Binder designs against a WYL domain-containing protein

The target was a WYL domain-containing protein from Methylococcales, possibly a single domain of the full protein. Its sequence was: MELTDYIASNRAVAEAVCQRLAHEIDKLGLSATVTYPQYEGSSFELIKDPYTGQQNLCCYWFDQHKRHRLGRLQFNSDGSFYAEYDVSQPHPTKKKWFIESVTAWGQADNMKAEAKLLPMAQ

The starting binder was a helical minibinder of 68 residues: NEEEREIREMIIEIIEILRDIVKELRRIIKSMEAKGDPKNAKMLEMLKAILDELMKLLEEFADALDDL

Modelled complex:
């Protein structure tokens, strides 16, 4: 099974995950420039499970200006997934920045999500 | 001064490394919670405690950077 087959077969779940991440990002009410995870704009690879040999799709998102990884969507052998996506936000009262680390995980029919504020070095 | 700049750059790198570790630990914890295996309950609680301490450490380095 080729990479393009994995991309096609996981599209429906992946798009639902991207929609959930976008929803969580919108709930943050950020005023800064925000990019959203989009499946079509992802970098793709197959990651082999070292115990079963099963290949699983992994999608990456990068900041085109800094070549930093903004996030990933990783499918697991049991059909679950884990996704994360970072958005930068300025602190409301201090002259520094934070990252909202937005995550979505679980199964397509039982997806959970959260956002967590993490310190930004810059 | 040059020494202060070097310390600032080191703290920045430490923050980025700690953030990556926090993210991987959060992923592991969420995977274990989703499986719900009662045999892992004590390990899950220990990992959550470790995550809390790593978050505190991350905040301390971020505060140190602000003081430079």
């Amino acid at each position: 099974m080729e990479l393009t087959d994995y991309i096609a077969s996981n599209r429906a779940v992946a798009e639902a995950v991207c929609q959930r991440l976008a929803h969580e990002i919108d709930k943050l009410g950020l005023s800064a420039t925000v990019t959203y995870p989009q499946y079509e704009g992802s970098s793709f690879e197959l990651i082999k499970d070292p115990y079963t040999g099963q290949q699983n799709l992994c999608c990456y998102w990068f900041d085109q200006h800094k070549r930093h990884r903004l996030g990933r969507l990783q499918f697991n052998s049991d059909g679950s997934f884990y996704a994360e996506y970072d958005v930068s936000q300025p602190h409301p009262t201090k002259k520094k920045w934070f990252i909202e680390s937005v995550t979505a995980w679980g199964q397509a029919d039982n997806m959970k999500a959260e956002a967590k504020l993490l310190p930004m070095a810059q | 001064n040059e020494e202060e700049r070097e310390i600032r750059e080191m703290i920045i790198e430490i923050i980025e490394i700690l953030r990556d570790i926090v993210k991987e630990l959060r992923r592991i914890i969420k995977s274990m919670e989703a499986k719900g295996d009662p045999k892992n309950a004590k390990m899950l609680e220990m990992l959550k405690a470790i995550l809390d301490e790593l978050m505190k450490l991350l905040e301390e380095f971020a505060d140190a950077l602000d003081d430079l």

The site lay across the target's beta strands and ran onto its C-terminal tail. The strands presented aromatic Tyr82 and Trp105 among charged residues such as Arg72, Asp86, Glu114 and Lys116, and Leu118, Pro119 and Ala121 formed a nonpolar stretch leading into the tail. The binder met this surface with helices 1 and 2.

All structures and outcomes here were computed, with a prediction of the interface standing in for any binding experiment. Each design mutated the binder and was compared with the parent sequence, meaning the best one up to that point.

The first design changed Ile12 to Ala and Lys30 to His, both in helix 1. Ile12 had rested on target Ala121, while Lys30 lay against target Tyr82 and Trp105 and formed a salt bridge with Glu114. Predicted affinity hardly moved, and the parent stayed. Ala12 only grazed Ala121, and His30 kept the aromatic contacts and hydrogen-bonded to Glu114, which suggested that a hydrogen bond could replace the salt bridge.

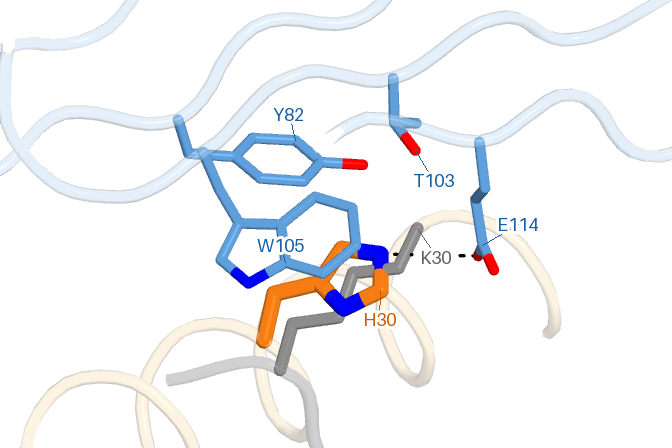
Lys30 to His beside target Tyr82, Thr103, Trp105 and Glu114, with the old side chain gray, the new one orange and target residues blue. Dashes in these pictures mark polar contacts in a single prediction; the text counts only contacts that most of the models share.

Next came Lys23 to Glu with Lys30 to Arg. Lys23, in helix 1, had paired with target Asp86 and touched Leu118, and Lys30 had its bridge to Glu114. Computed binding went down, and both mutations were dropped. The binder could not be placed reliably, so its new contacts were unknown. Repulsion between Glu23 and Asp86 was plausible, but Arg30 could also have contributed.

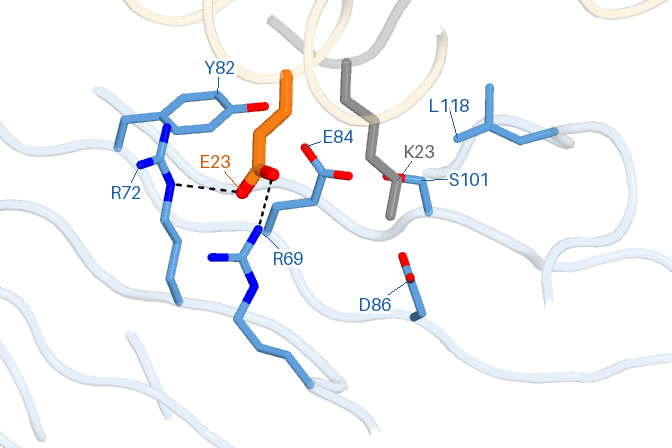
Lys23 to Glu, with target residues including Glu84, Asp86 and Leu118.

The third design combined Glu16 to Asn, Lys30 to His and Glu59 to Trp. Glu16 in helix 1 and Glu59 in helix 2 had only brushed target Ala121 and Pro119, respectively, while Lys30 sat by Tyr82, Trp105 and Glu114. Predicted affinity increased sharply, and this became the parent sequence. Trp59 covered target Phe98, Leu117, Leu118 and Pro119, and Asn16 remained peripheral. His30 hydrogen-bonded to target Thr103 and Glu114, and binder Arg26 and Glu33 gained hydrogen bonds along the strands. Burying a nonpolar patch under a large ring was an appealing explanation, although no design tested Trp59 alone.

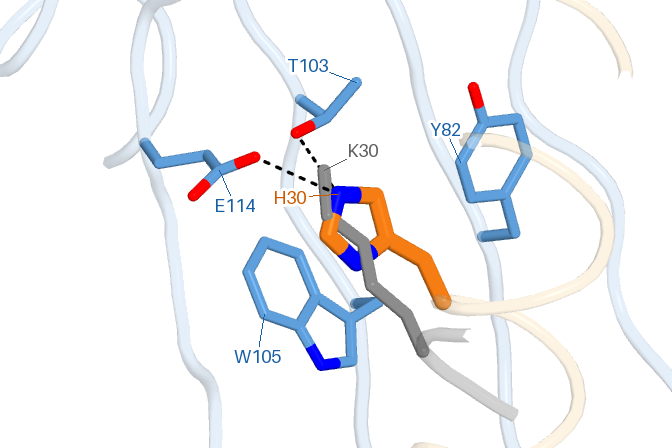
Lys30 to His among target Tyr82, Thr103, Trp105 and Glu114.

Arg26 to Tyr was then paired with Asp66 to Glu. From helix 1, Arg26 had hydrogen-bonded to target Ser101 and Thr103, bridged to Glu114 and leaned on Lys116; Asp66 in helix 2 had paired with target Lys96. Computed binding went down steeply, and the pair was discarded. Tyr26 kept only the Lys116 contact, and binder His30 lost its hold on Thr103. Since Glu66 found another salt bridge, with target Lys94, the loss of arginine's polar network seemed the likelier cause.

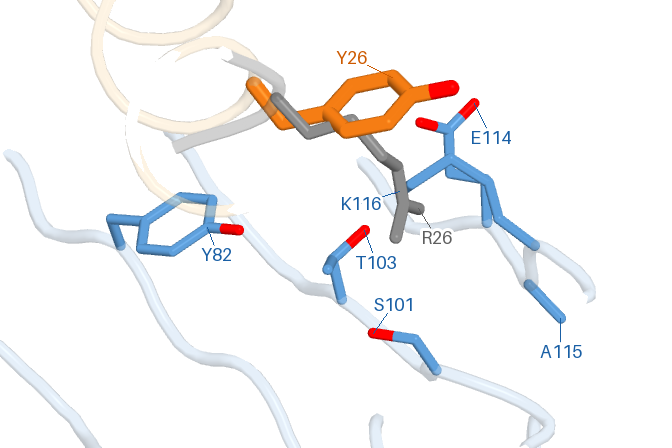
Arg26 to Tyr near target Ser101, Thr103, Glu114 and Lys116.

A single mutation followed, Lys35 to Tyr, where the lysine in helix 1 had loosely approached target Asn76, Asp78, Ser80 and Gln107. Predicted affinity decreased, so the lysine stayed. Tyr35 made almost no contact, and neighboring binder Ala34 lost touch with target Trp105 and Gln107. A bulky ring may have unsettled this end of the helix.

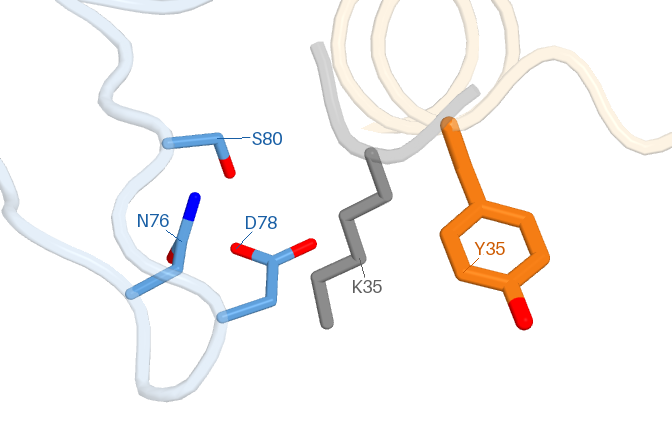
Lys35 to Tyr by target Asn76, Asp78 and Ser80.

The sixth design changed Arg27 to Ala in helix 1. The arginine had lain against target Tyr82, close to the positive charge of target Arg72. Computed binding went up, and Ala27 entered the parent sequence. Alanine still reached Tyr82, so the gain probably came from removing a long, repelling side chain while keeping the useful contact.

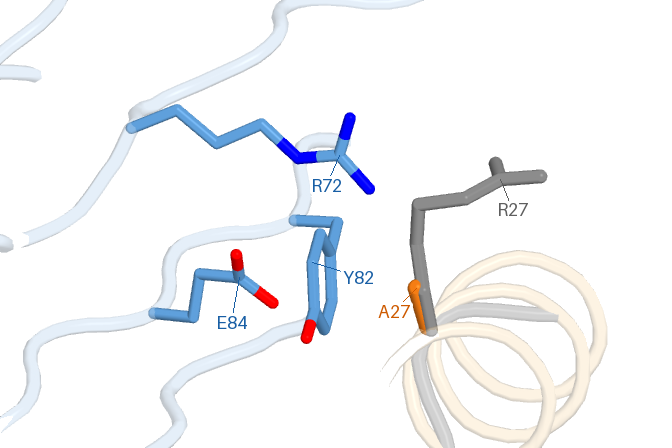
Arg27 to Ala facing target Arg72, Tyr82 and Glu84.

In helix 2, Met55 to Glu replaced a side chain that had rested on target Leu118. The result was a decrease in predicted affinity, and methionine was retained. Glu55 formed a salt bridge with target Lys116 but left Leu118, and binder Arg26 and His30 lost their hydrogen bonds to target Thr103. Here the new charge pair apparently did not repay those losses.

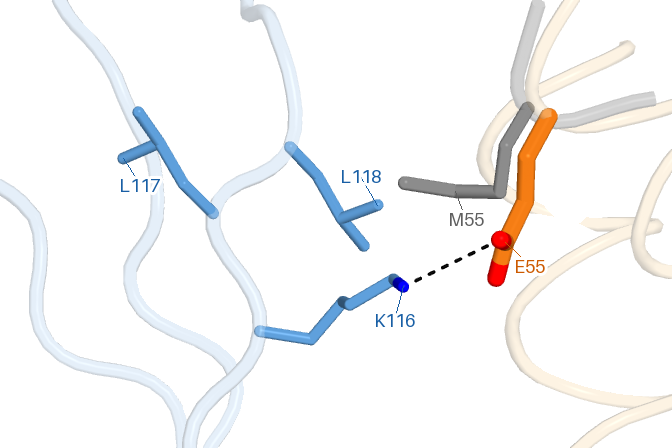
Met55 to Glu beside target Lys116, Leu117 and Leu118.

Met55 to Glu was also tried with His30 to Gln. Met55 had touched target Leu118, and His30 had lain against Tyr82 and Trp105 while bonding to Thr103 and Glu114. Computed binding held level, leaving the parent in place. Glu55 again paired with Lys116, but Gln30 kept the histidine's hydrogen bonds and binder Arg26 kept its own. The cost of Glu55 therefore seemed to depend on whether that network survived.

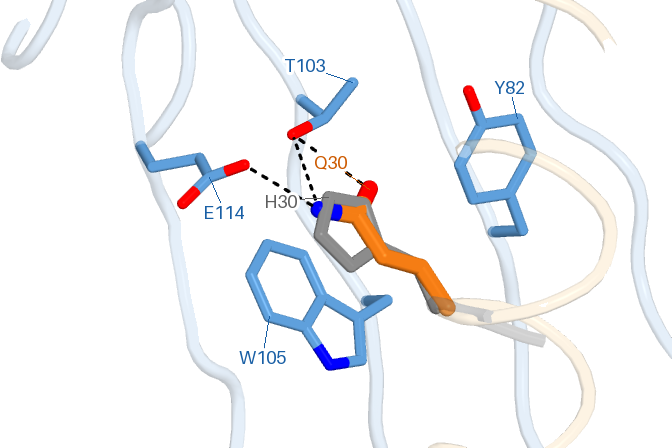
His30 to Gln among target Tyr82, Thr103, Trp105 and Glu114.

The ninth design joined Lys35 to Tyr, Pro38 to Glu and Met55 to Glu. Lys35 now touched target Asn76 and Met55 touched Leu118, whereas Pro38, in the binder's loop, had no lasting contact. Predicted affinity decreased greatly, and none was kept. Tyr35 met target Asn76 and Asp78, Glu55 paired with Lys116, and Glu38 stayed clear, while binder His30 lost its bond to Thr103. The separate costs of Tyr35 and Glu55 may have added up, with the role of Glu38 unresolved.

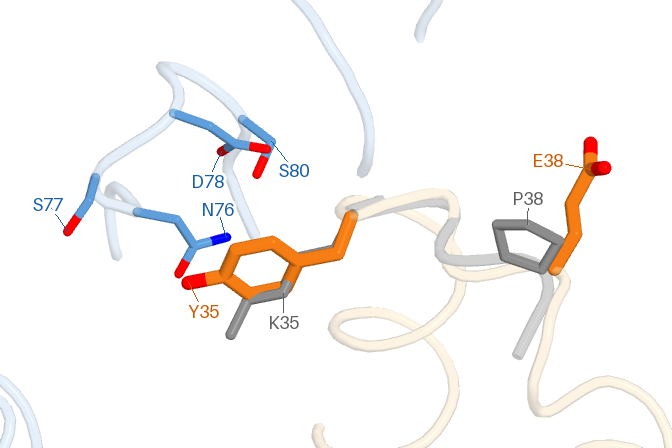
Lys35 to Tyr and Pro38 to Glu, with target Asn76, Ser77, Asp78 and Ser80.

Lys35 to Ser shortened the same side chain that had touched target Asn76. There was no real change in computed binding, and the parent was unaltered. Ser35 hydrogen-bonded to target Asp78, suggesting that this edge position did not need a positive charge and accepted a small polar residue more readily than a ring.

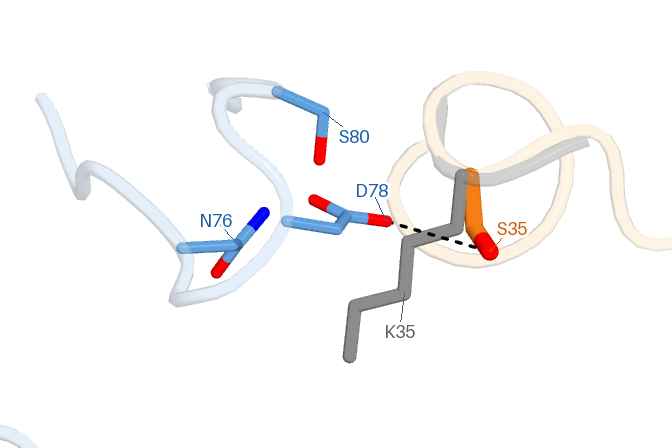
Lys35 to Ser near target Asn76, Asp78 and Ser80.

Arg19 to Phe, Arg26 to Ser and Ala62 to Met came together. Arg19 in helix 1 had touched target Leu118 and hydrogen-bonded to the Pro119 backbone, Arg26 had linked Ser101, Thr103 and Glu114, and Ala62 in helix 2 had sat on Pro119. Computed binding went down, and the set was dropped. Phe19 lay against target Ile99 and Leu118, and Met62 reached Met120, but the polar bonds of both arginines were gone. The added nonpolar contact, and new bonds from binder Lys23, apparently could not compensate.

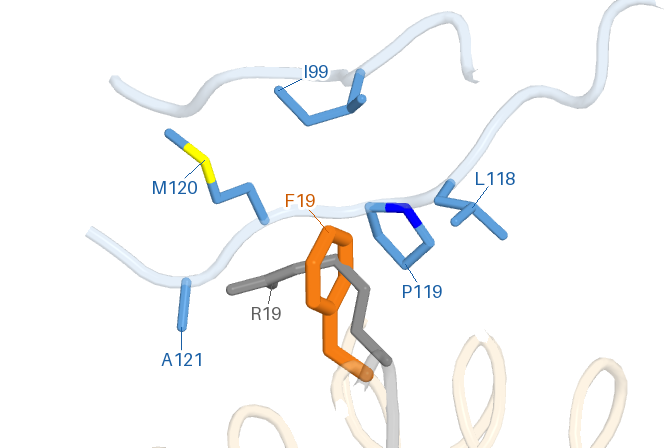
Arg19 to Phe beside target Ile99, Leu118, Pro119, Met120 and Ala121.

The twelfth design changed Ala27 to Tyr, at the position resting on target Tyr82. Predicted affinity decreased, so alanine remained. Tyr27 touched target Arg72 as well as Tyr82. Because an uncharged side chain also fared worse than alanine, size probably mattered here in addition to charge.

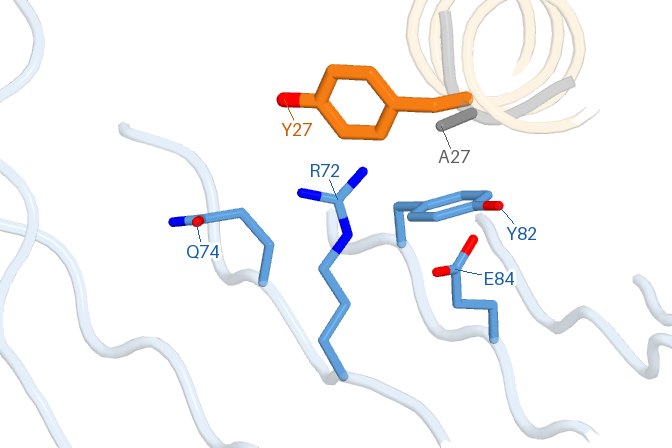
Ala27 to Tyr facing target Arg72, Gln74, Tyr82 and Glu84.

Ile12 to Ser and Ile15 to Val trimmed two helix 1 residues that had both touched target Ala121. Computed binding was essentially unchanged, and the parent was kept. Val15 preserved the contact while Ser12 largely gave it up. Together with the earlier Ala12 design, this implied that position 12 contributed little.

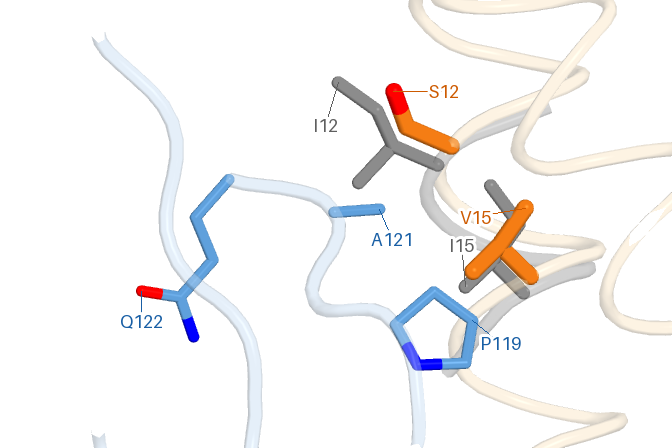
Ile15 to Val and Ile12 to Ser by target Pro119, Ala121 and Gln122.

Ser31 to Thr was combined with Ala62 to Ser. Ser31 in helix 1 had skimmed target Tyr82, and Ala62 had rested on Pro119. Predicted affinity increased, and both mutations passed into the parent sequence. Thr31 lightly approached target Asn76 and Tyr82, and Ser62 stayed on Pro119. Binder Arg19 gained contact with target Met120, while Trp59 lost a hydrogen bond to the Leu117 backbone. These small shifts did not clearly explain the gain.

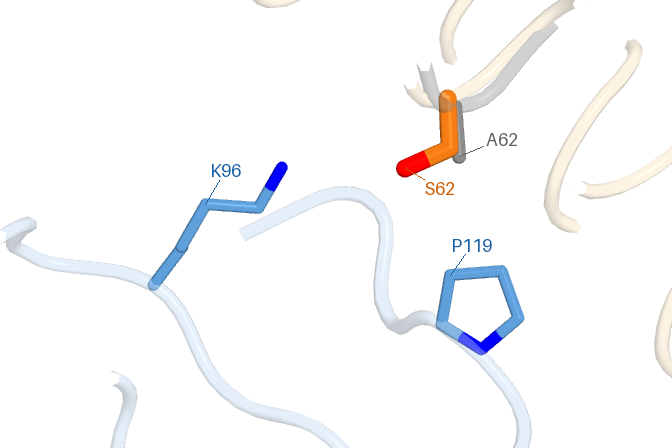
Ala62 to Ser near target Lys96 and Pro119.

The next design changed Arg19 to Glu and Leu58 to Ile. Arg19 had touched target Leu118 and Met120 and bonded to the Pro119 backbone, and Leu58 in helix 2 had lain on Pro119. Computed binding went down, so neither was adopted. Ile58 kept its contact, but Glu19 retained only Leu118. A carboxylate cannot donate a hydrogen bond to a backbone carbonyl, which made Glu19 the likelier cause.

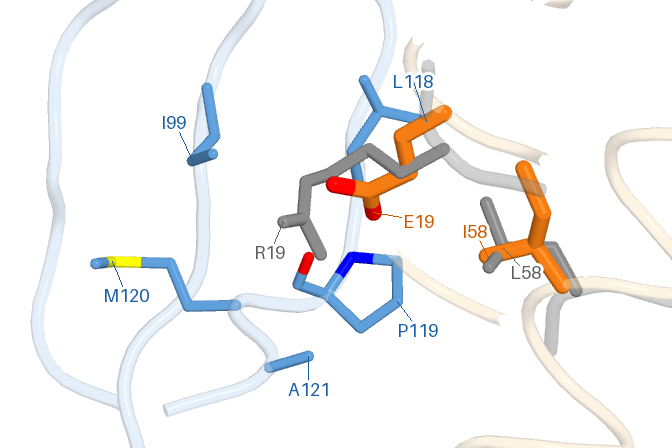
Arg19 to Glu and Leu58 to Ile around target Ile99, Leu118, Pro119, Met120 and Ala121.

Ile12 to Tyr and Ala27 to Phe placed rings where the old residues had met target Ala121 and Tyr82, respectively. A large decrease in predicted affinity followed, and the parent stood. Tyr12 still touched Ala121, and Phe27 spread over target Arg72, Gln74 and Tyr82, while binder His30 and Ala34 lost contacts nearby. This fitted crowding at position 27, although Tyr12 may have shared the blame.

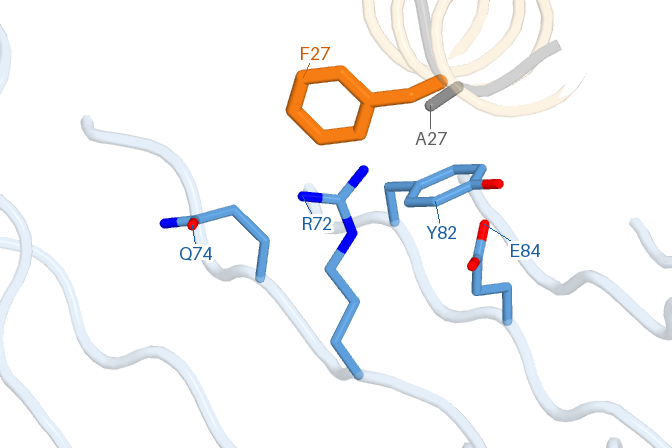
Ala27 to Phe facing target Arg72, Gln74, Tyr82 and Glu84.

Arg19 to His, made alone, replaced the side chain that had touched target Leu118 and Met120 and bonded to Pro119. Computed binding stayed about the same, and arginine was retained. His19 lay against target Ile99 and Leu118 and preserved the backbone hydrogen bond. Phe19 and Glu19 had both lacked that bond, so donating it seemed to matter more than carrying a full positive charge.

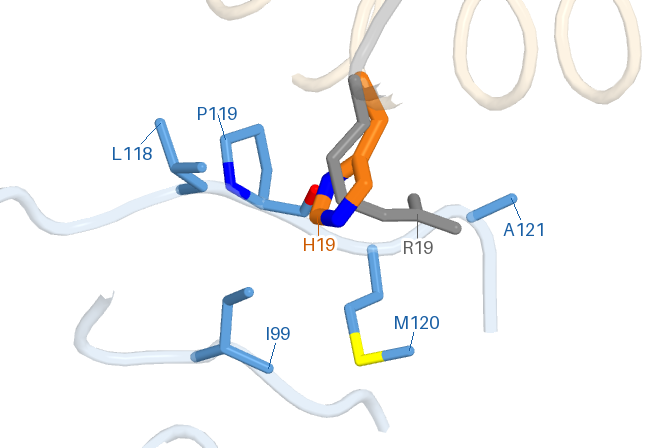
Arg19 to His beside target Ile99, Leu118, Pro119, Met120 and Ala121.

Another design changed Asn16 to Val, Lys23 to Asn and Glu33 to Arg, all in helix 1. Asn16 had grazed target Ala121, Lys23 had paired with Asp86 and touched Leu118, and Glu33 had hydrogen-bonded to Trp105. Predicted affinity decreased heavily, and all were discarded. Val16 remained peripheral, Asn23 made only faint contacts, and Arg33 lay on Trp105 without the hydrogen bond. Losing the salt bridge, that bond, or both could have accounted for the drop.

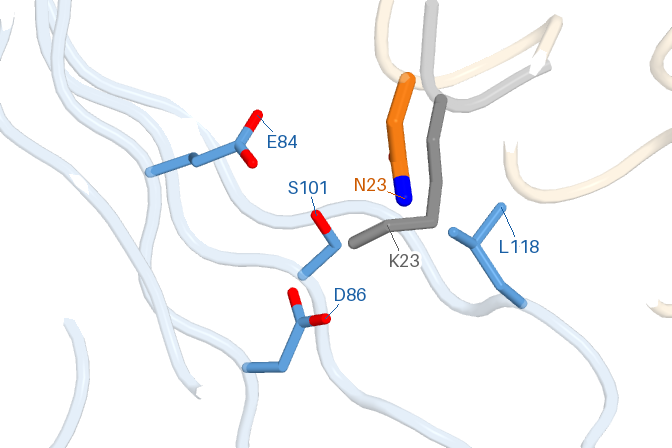
Lys23 to Asn near target Glu84, Asp86, Ser101 and Leu118.

Val22 to His enlarged a helix 1 residue that had only just reached target Leu118. Computed binding went down, and valine stayed. His22 pressed more fully against Leu118, while binder Arg19 lost target Met120. The contacts offered no clear cause, though a larger polar ring may have fitted this nonpolar spot poorly.

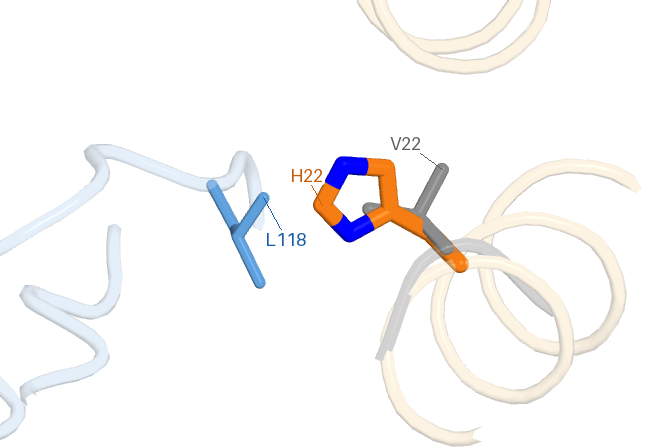
Val22 to His beside target Leu118.

The best design overall was the parent established by the fourteenth design. It carried Glu16 to Asn, Arg27 to Ala, Lys30 to His, Ser31 to Thr, Glu59 to Trp and Ala62 to Ser. Its interface was confidently modelled, and its predicted affinity was far above that of the starting binder. Its sequence was: NEEEREIREMIIEIINILRDIVKELRAIIHTMEAKGDPKNAKMLEMLKAILDELMKLLWEFSDALDDL

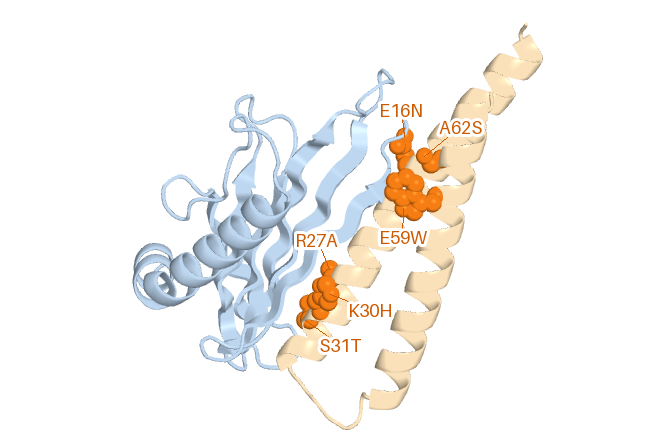
The whole final complex, with the target pale blue, the binder pale orange and side chains that differ from the start shown as orange spheres.

Along helix 1 of the binder, the predictions favored polar side chains matched to the target's strands: Arg26 linking Ser101, Thr103 and Glu114, His30 or perhaps Gln bonding to Thr103 and Glu114, Lys23 paired with Asp86, and Glu33 bonded to Trp105. They also favored a hydrogen-bond donor at position 19, Arg or His, for the target's Pro119 backbone. On helix 2 they favored nonpolar cover for the target's Phe98, Leu117, Leu118 and Pro119, supplied by Trp59, Met55 and Leu58. The evidence for positions 23, 26, 33 and 59 came from combined mutations, as did that for Thr31 and Ser62, so their individual shares remained uncertain.

The predictions favored keeping binder position 27 small and uncharged opposite target Arg72 and Tyr82, and they tolerated smaller residues at positions 12, 15 and 35. They argued against aromatic rings at 27 and 35, histidine at 22 and, in most settings, glutamate at 55. A new contact was generally not worth having if it came at the expense of the hydrogen bonds around the target's Thr103 and Glu114.